# A nanobody on the helical face of a cAMP phosphodiesterase

The starting design is a nanobody that rests all three CDR loops, and some framework, against a largely helical face of a cAMP phosphodiesterase from Synechococcales.

Target sequence: MVPVVMARDATDSKSASNDDIFLYSGIGSSYVCNARAAGIEFPKAVGIAAATYVQVLNGRHGGQVASAGNEKLSNEQLFAGAEFQVITGALQYCPKDVPTDVKSRVEEAIKRTKQKASE

Starting nanobody: QVKLEESGGGLVQAGRSLRLSCAASEHLSDFFITGWFRQAPGKERESVAVISTLTGSTSYADSVKGRFTISRDNAKKTLYLQMNSLKPEDTAVYYCAAIGLDDIAPISWGQGTQVTVSS

A model of the two together, with the target as the first chain:
């Protein structure tokens, strides 16, 4: 019971867990859907959501994501991942609010990643 | 893996323009983020301009807004940086960068091109 206090500083608890990522991407995707319903253009809605997500990763997690290792990621790396996650979530939650060309680019990106992994 | 080669740097008088080019060995659509960074002597490398493949959104450092424009030509696999109204403070090595789709993809860097702006 008592030793739990000391473990916080000695562990990798700072890195964002998969549960953290699921929560943050869900919040970001919900924001995108709400912003689109309010008439905000898709690139702006995604940009704000992804930038906000990056700020949480930097502020709470020191730019570290457990699935990507423990080293601090650059803002550009974090933004790329955040953008992809909030867009894929928006495709699930409010698909009509995602431009068709964006949907096509996401689907192509997923296909290229799978092809590279199998080679 | 991807090869990025910068060109177009040089010595230029303040107030003039330069256009940097970055030739990529792969299609630019294979990357979430492509952009330009710079490093002045004695300073850390900083982001100058980035463009999102998925949304087409651009982001600029405050010090270059209104003067620099990032663009790309997917057919030529080339990223550009148009630099207008150059100032001595813009003197740096300019690097092209790309961030791929993989969860842990490192930033791919070019070798850099020197830009020197004289008073």
């Amino acid at each position: 019971m008592v030793p739990v206090v000391m473990a916080r500083d000695a562990t990798d608890s700072k890195s964002a867990s998969n549960d953290d990522i699921f929560l943050y991407s869900g919040i970001g995707s919900s924001y995108v859907c709400n912003a689109r319903a309010a008439g905000i253009e898709f690139p702006k809605a995604v940009g704000i959501a992804a930038a906000t997500y990056v700020q949480v990763l930097n502020g709470r997690h020191g730019g570290q994501v457990a699935s990507a290792g423990n080293e601090k990621l650059s803002n550009e790396q974090l933004f790329a991942g955040a953008e992809f996650q909030v867009i894929t979530g928006a495709l699930q939650y409010c698909p009509k609010d995602v431009p068709t060309d964006v949907k096509s680019r996401v689907e192509e990106a997923i296909k290229r990643t799978k092809q590279k992994a199998s080679e | 893996q991807v090869k990025l080669e910068e060109s177009g740097g040089g010595l230029v008088q303040a107030g003039r323009s330069l256009r940097l080019s970055c030739a990529a060995s792969e299609h630019l659509s294979d990357f979430f983020i492509t952009g330009w960074f710079r490093q002045a002597p004695g300073k850390e490398r900083e982001s100058v301009a980035v463009i999102s493949t998925l949304t087409g959104s651009t982001s600029y450092a405050d010090s270059v807004k209104g003067r620099f424009t990032i663009s790309r030509d997917n057919a030529k696999k080339t990223l550009y940086l148009q630099m207008n109204s150059l100032k001595p403070e813009d003197t740096a090595v300019y690097y092209c960068a790309a961030i791929g789709l993989d969860d842990i993809a490192p930033i791919s860097w070019g070798q850099g091109t020197q830009v020197t702006v004289s008073s």

The structures are models, and every effect on binding is a computed judgment of the predicted interface rather than a measurement. Numbering runs sequentially along each chain, not by an antibody scheme.

The binder's F32, I33 and L54 cover a hydrophobic patch around target A80, F84 and I87. Beside it, binder S52 and T55 hydrogen-bond to target E83. CDR3 lies along target Q77, while E26 and D30 of CDR1 form salt bridges with target K116 and R112. Each design is compared with the baseline, the best so far.

## CDR3 and the area around target Q77

I104L leaves computed binding about the same. Either side chain rests against target A68, so this CDR3 position seems indifferent to where the chain branches.

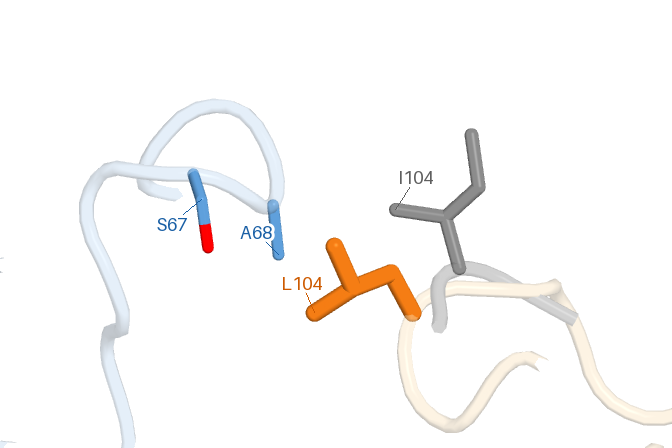
I104L beside target S67 and A68, with the old side chain gray, the new one orange and target residues blue. Each close-up shows one of several predicted models, with close polar atoms joined by dashes; the text counts only contacts that most of the models share.

Together, I33V and V50E are expected to reduce affinity sharply, and the model cannot place the nanobody reliably. In the baseline, I33 contacts target A80 and V50 grazes target E76. Valine may loosen the packing, or glutamate may repel E76, but the two effects cannot be separated.

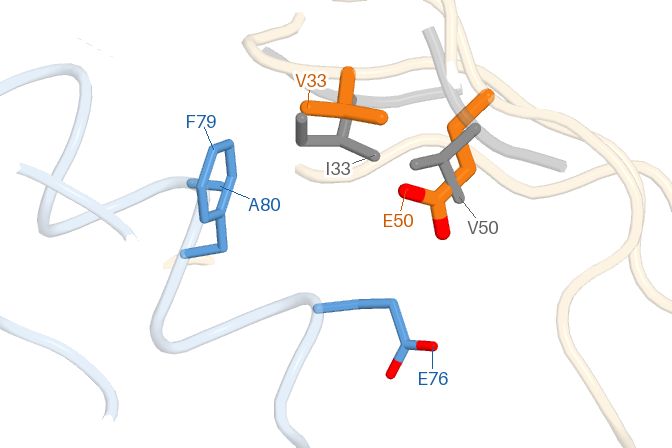
I33V and V50E with target E76, F79 and A80.

With I107L, computed binding goes down steeply. The isoleucine lies against target Q77, whereas the leucine design has no dependable pose. Its beta branch may help shape CDR3, though the contact alone does not explain so large an effect.

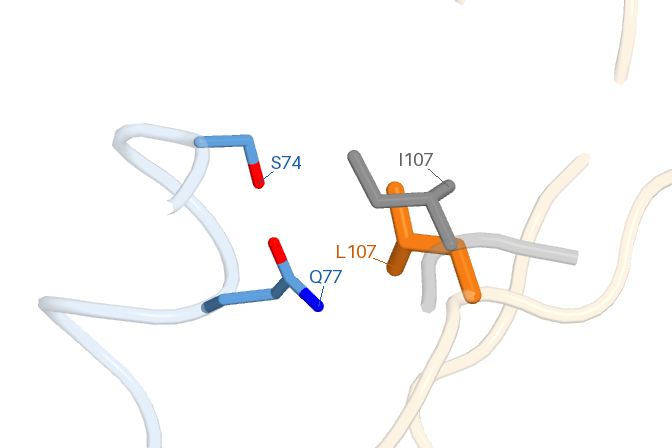
I107L near target S74 and Q77.

D102E makes no appreciable difference to predicted affinity. Aspartate only brushes target T113, and glutamate finds no consistent partner, so little is at stake.

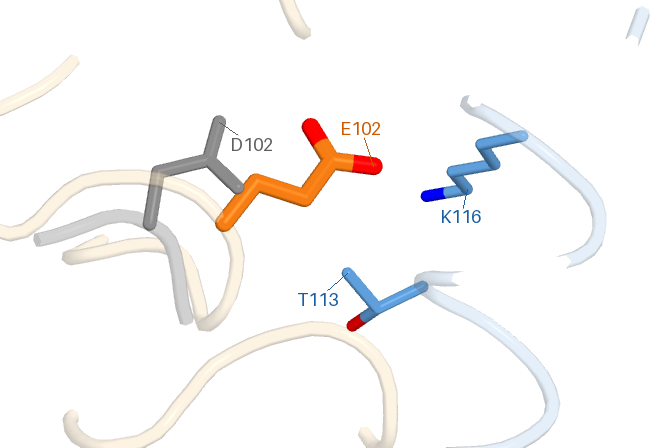
D102E near target T113 and K116.

## CDR2 and target E83

T55Y is expected to reduce affinity greatly, leaving the placement uncertain. Threonine fits against target P43 and V46 while hydrogen-bonding to E83. Tyrosine is probably too bulky for that space, and it carries its hydroxyl much farther out.

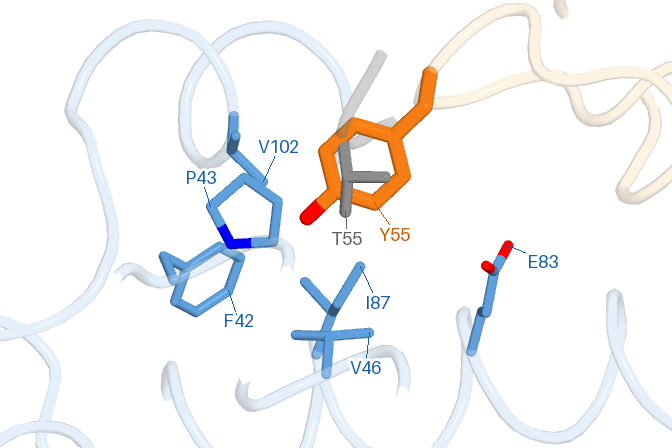
T55Y among target P43, V46, E83 and I87.

Computed binding goes far down with L54G. Leucine nestles among target F84, I87, R105 and V106, with a backbone hydrogen bond to R105. Glycine gives no trustworthy pose, which suggests that this hydrophobic side chain anchors CDR2.

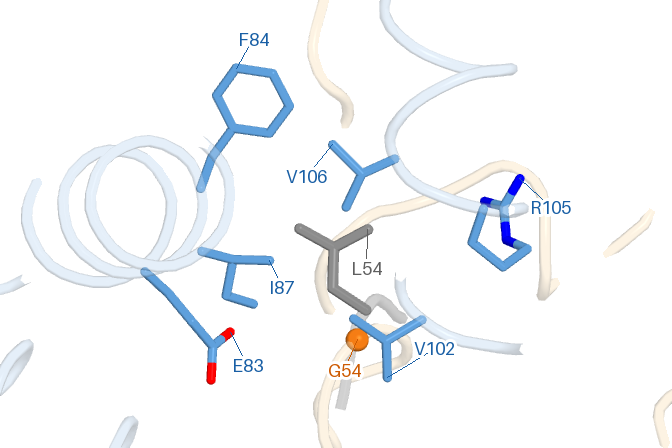
L54G with target F84, I87, R105 and V106.

## The CDR3 tip and CDR1

D103W leaves predicted affinity essentially level. Aspartate has no regular partner, whereas tryptophan reaches a mostly hydrophobic area including target V65, L73, L78 and A82 and hydrogen-bonds to the Q77 backbone. Meanwhile, binder L54 loses target F84, and binder A105 loses its backbone bond to Q77. These losses may offset the gains, and the baseline stands.

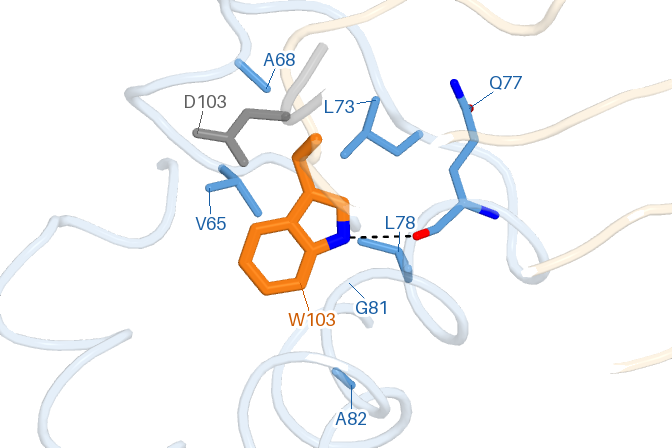
D103W with target V65, L73, Q77, L78 and A82.

The pair D30N and I99R is expected to reduce affinity heavily, and yields no convincing complex. Asparagine gives up the charge that pairs D30 with target R112. Arginine puts a long, charged chain where I99 fits against target E76 and Q77. Either could be responsible.

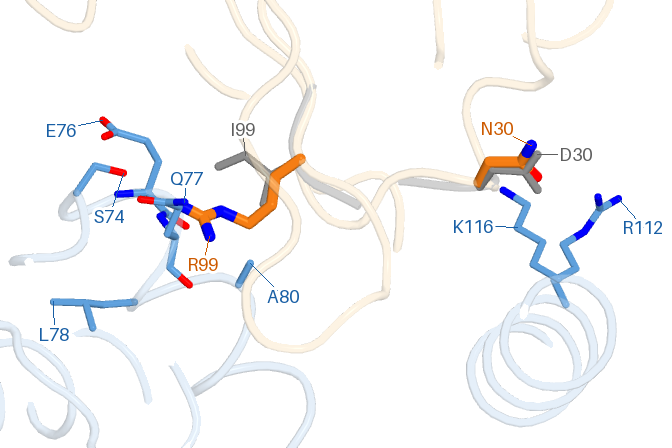
I99R and D30N, laid onto the earlier design's pose, with target E76, Q77, R112 and K116.

Combining D30S with S57A also sends computed binding far down, without a settled pose. Serine cannot keep the salt bridge to target R112, while binder S57 only skims target P43. The lost charge is the likelier cause, although neither replacement at position 30 is tested alone.

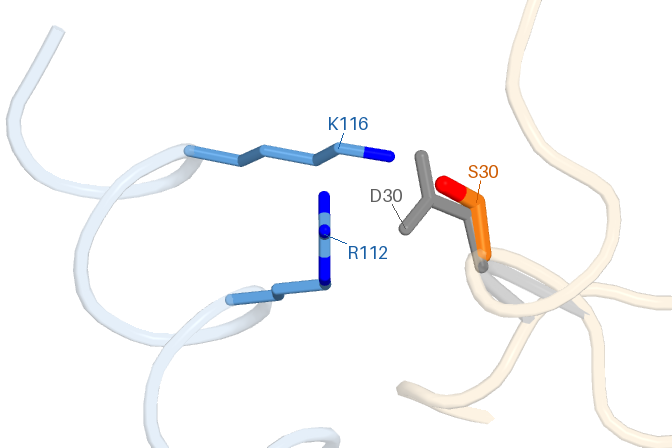
D30S, laid onto the earlier design's pose, near target R112 and K116.

## The helix bearing target R105 and K116

G56L is expected to enhance affinity greatly. Glycine makes no lasting contact, but leucine lies against target R105, and binder H27 now meets target R112. The aliphatic stem of arginine offers a nonpolar surface, which plausibly suits leucine. This design becomes the baseline.

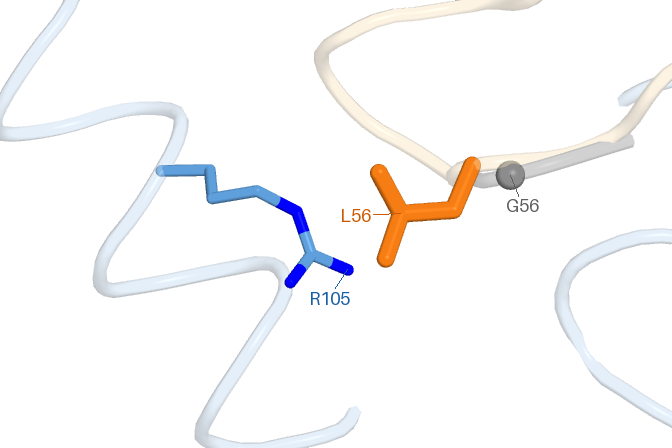
G56L beside target R105.

With F32L and D102E together, computed binding goes up, and both are carried forward. Leucine keeps the phenylalanine's contacts with target A80 and F84, and position 102 still has no steady partner. Binder L101, however, gains target F84, I110 and T113, perhaps because the smaller residue at 32 makes room. The earlier neutral result for D102E points toward F32L, without proving it.

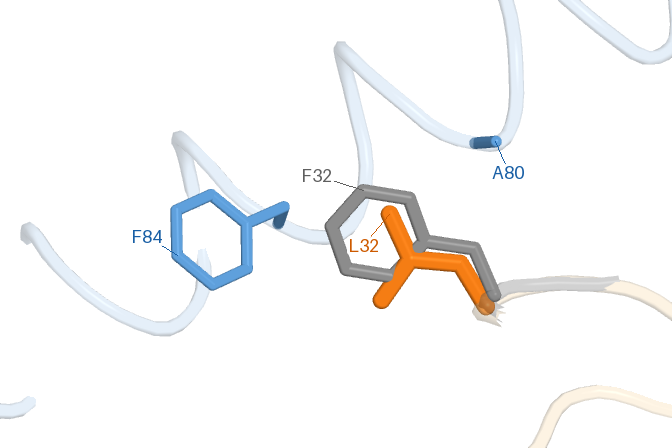
F32L against target A80 and F84.

G100D is expected to enhance affinity and joins the baseline. Where glycine had no consistent contact, aspartate forms a salt bridge with target K116, a natural match for this basic stretch. Binder I104 also gains target G81 and a backbone bond to Q77, while L101 loses target I110. The benefit may therefore combine charge pairing with a resettled loop.

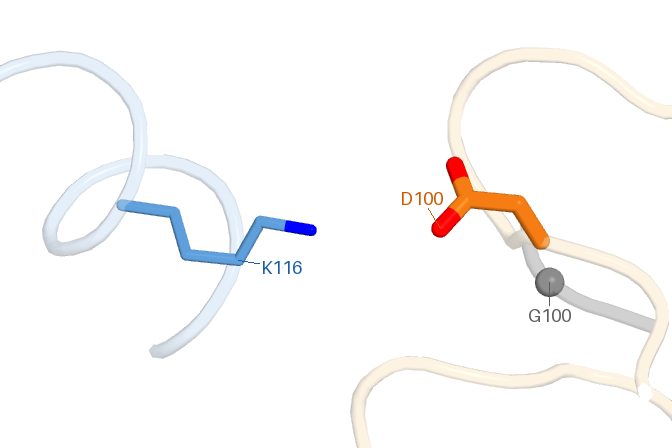
G100D beside target K116.

## The patch around target A80 and F84

On reverting with L32F, computed binding goes down. Both residues touch target A80 and F84, but with the ring back, binder L101 loses F84 and binder I104 loses target G81. This isolates the preference for leucine, which probably lets CDR3 settle closer.

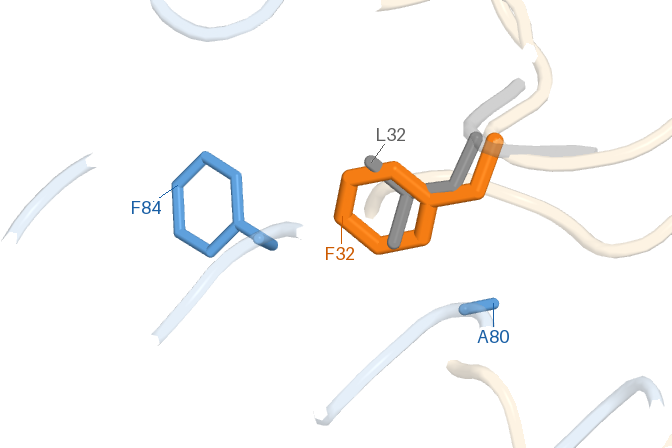
L32F against target A80 and F84.

In this baseline, L54G is again expected to reduce affinity sharply. The backbone bond to target R105 survives, but the side-chain contacts with F84, I87, R105 and V106 vanish. Binder T55 picks up target F42, P43 and V46, apparently without making up for the vacated pocket.

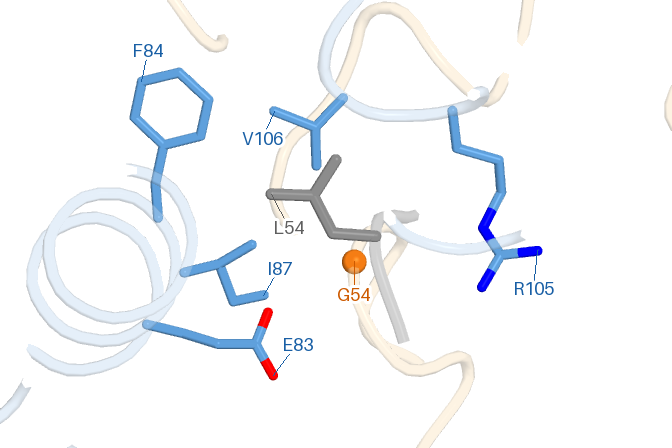
L54G with target E83, F84, I87, R105 and V106.

S52R takes computed binding far down. Serine hydrogen-bonds to target E83, while arginine forms a salt bridge with it and leans on F79. However, binder T55 loses its bond to E83, and binder S47 loses its bond to target E76. The long side chain seems to disrupt a close-fitting polar network despite its complementary charge.

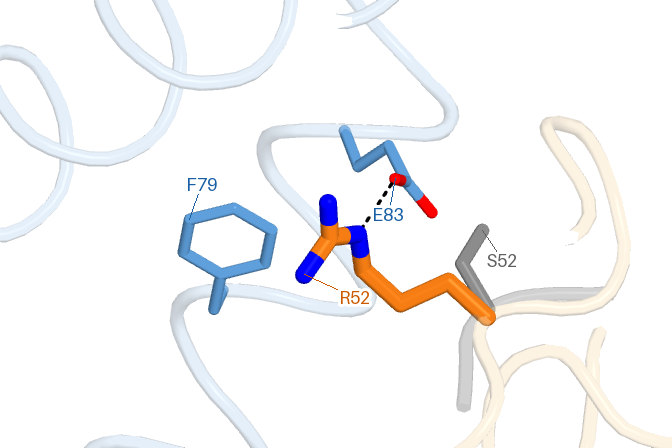
S52R with target F79 and E83.

Made together, T55G and L56D are expected to reduce affinity severely, and the pose becomes unreliable. Glycine removes the hydroxyl that bonds to target E83, and aspartate removes the hydrophobic cover on target R105. An acid might pair with that arginine, but it does not rescue this design, and the blame cannot be divided.

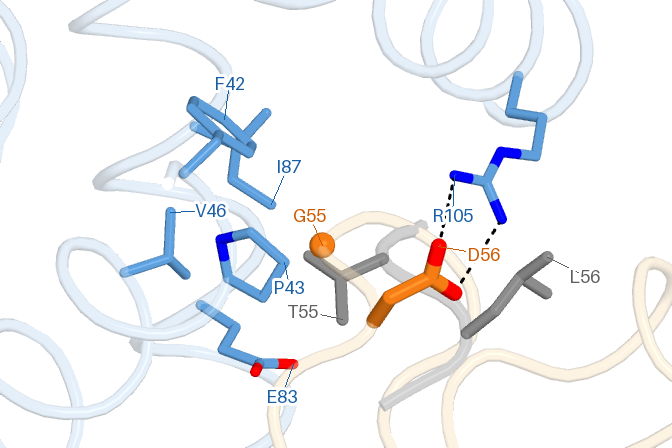
T55G and L56D near target P43, V46, E83 and R105.

For L32Q, computed binding goes down a long way. Glutamine still touches target A80 and adds hydrogen bonds to its backbone and to E83, but gives up leucine's contact with F84. Binder I104 trades target G81 and its Q77 bond for A68. Polar bonds appear to be a poor substitute for hydrophobic fit here.

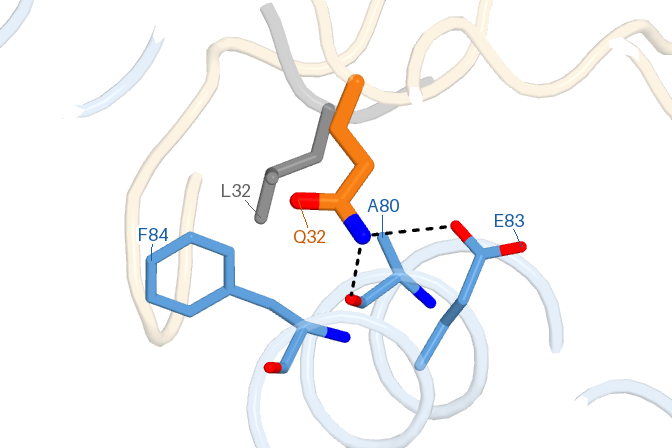
L32Q with target A80, E83 and F84.

## The resulting complex

The best design carries F32L, G56L, G100D and D102E. Its interface is confidently modelled, and its predicted binding is far better than that of the start.

Final nanobody: QVKLEESGGGLVQAGRSLRLSCAASEHLSDFLITGWFRQAPGKERESVAVISTLTLSTSYADSVKGRFTISRDNAKKTLYLQMNSLKPEDTAVYYCAAIDLEDIAPISWGQGTQVTVSS

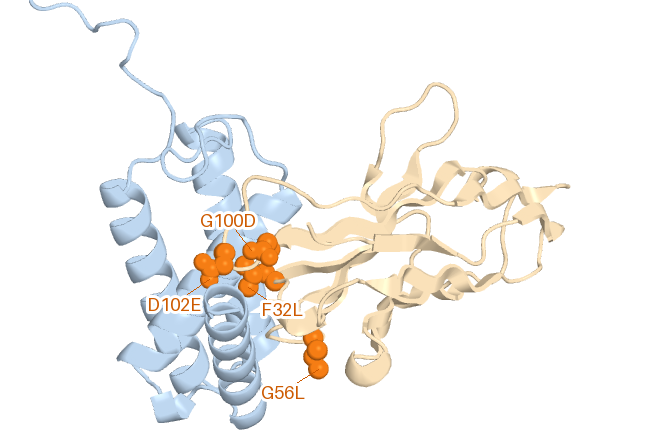
The whole final complex, with the target pale blue, the binder pale orange and side chains that differ from the start as orange spheres.

## What this target wants

The predictions favor a hydrophobic centre. Binder L54 fills the pocket at target F84, I87 and V106, and L56 covers target R105. At binder position 32, leucine suits the A80 and F84 patch better than phenylalanine and far better than glutamine. Isoleucine is preferred at binder 107, against target Q77.

Around that centre, they favor small hydroxyl side chains at binder 52 and 55 for target E83, and acids facing the basic helix. Binder D100 pairs with target K116, and D30 with target R112, though the evidence for D30, as for I33 and I99, comes only from paired replacements. Binder positions 102 to 104 tolerate the replacements tried.

The predictions argue against emptying the pocket under binder 54, adding bulk at 52 or 55, or making 32 polar. A new contact is not enough in itself, since the arginine at 52 and the tryptophan at 103 both gain contacts while costing others, and neither improves computed binding.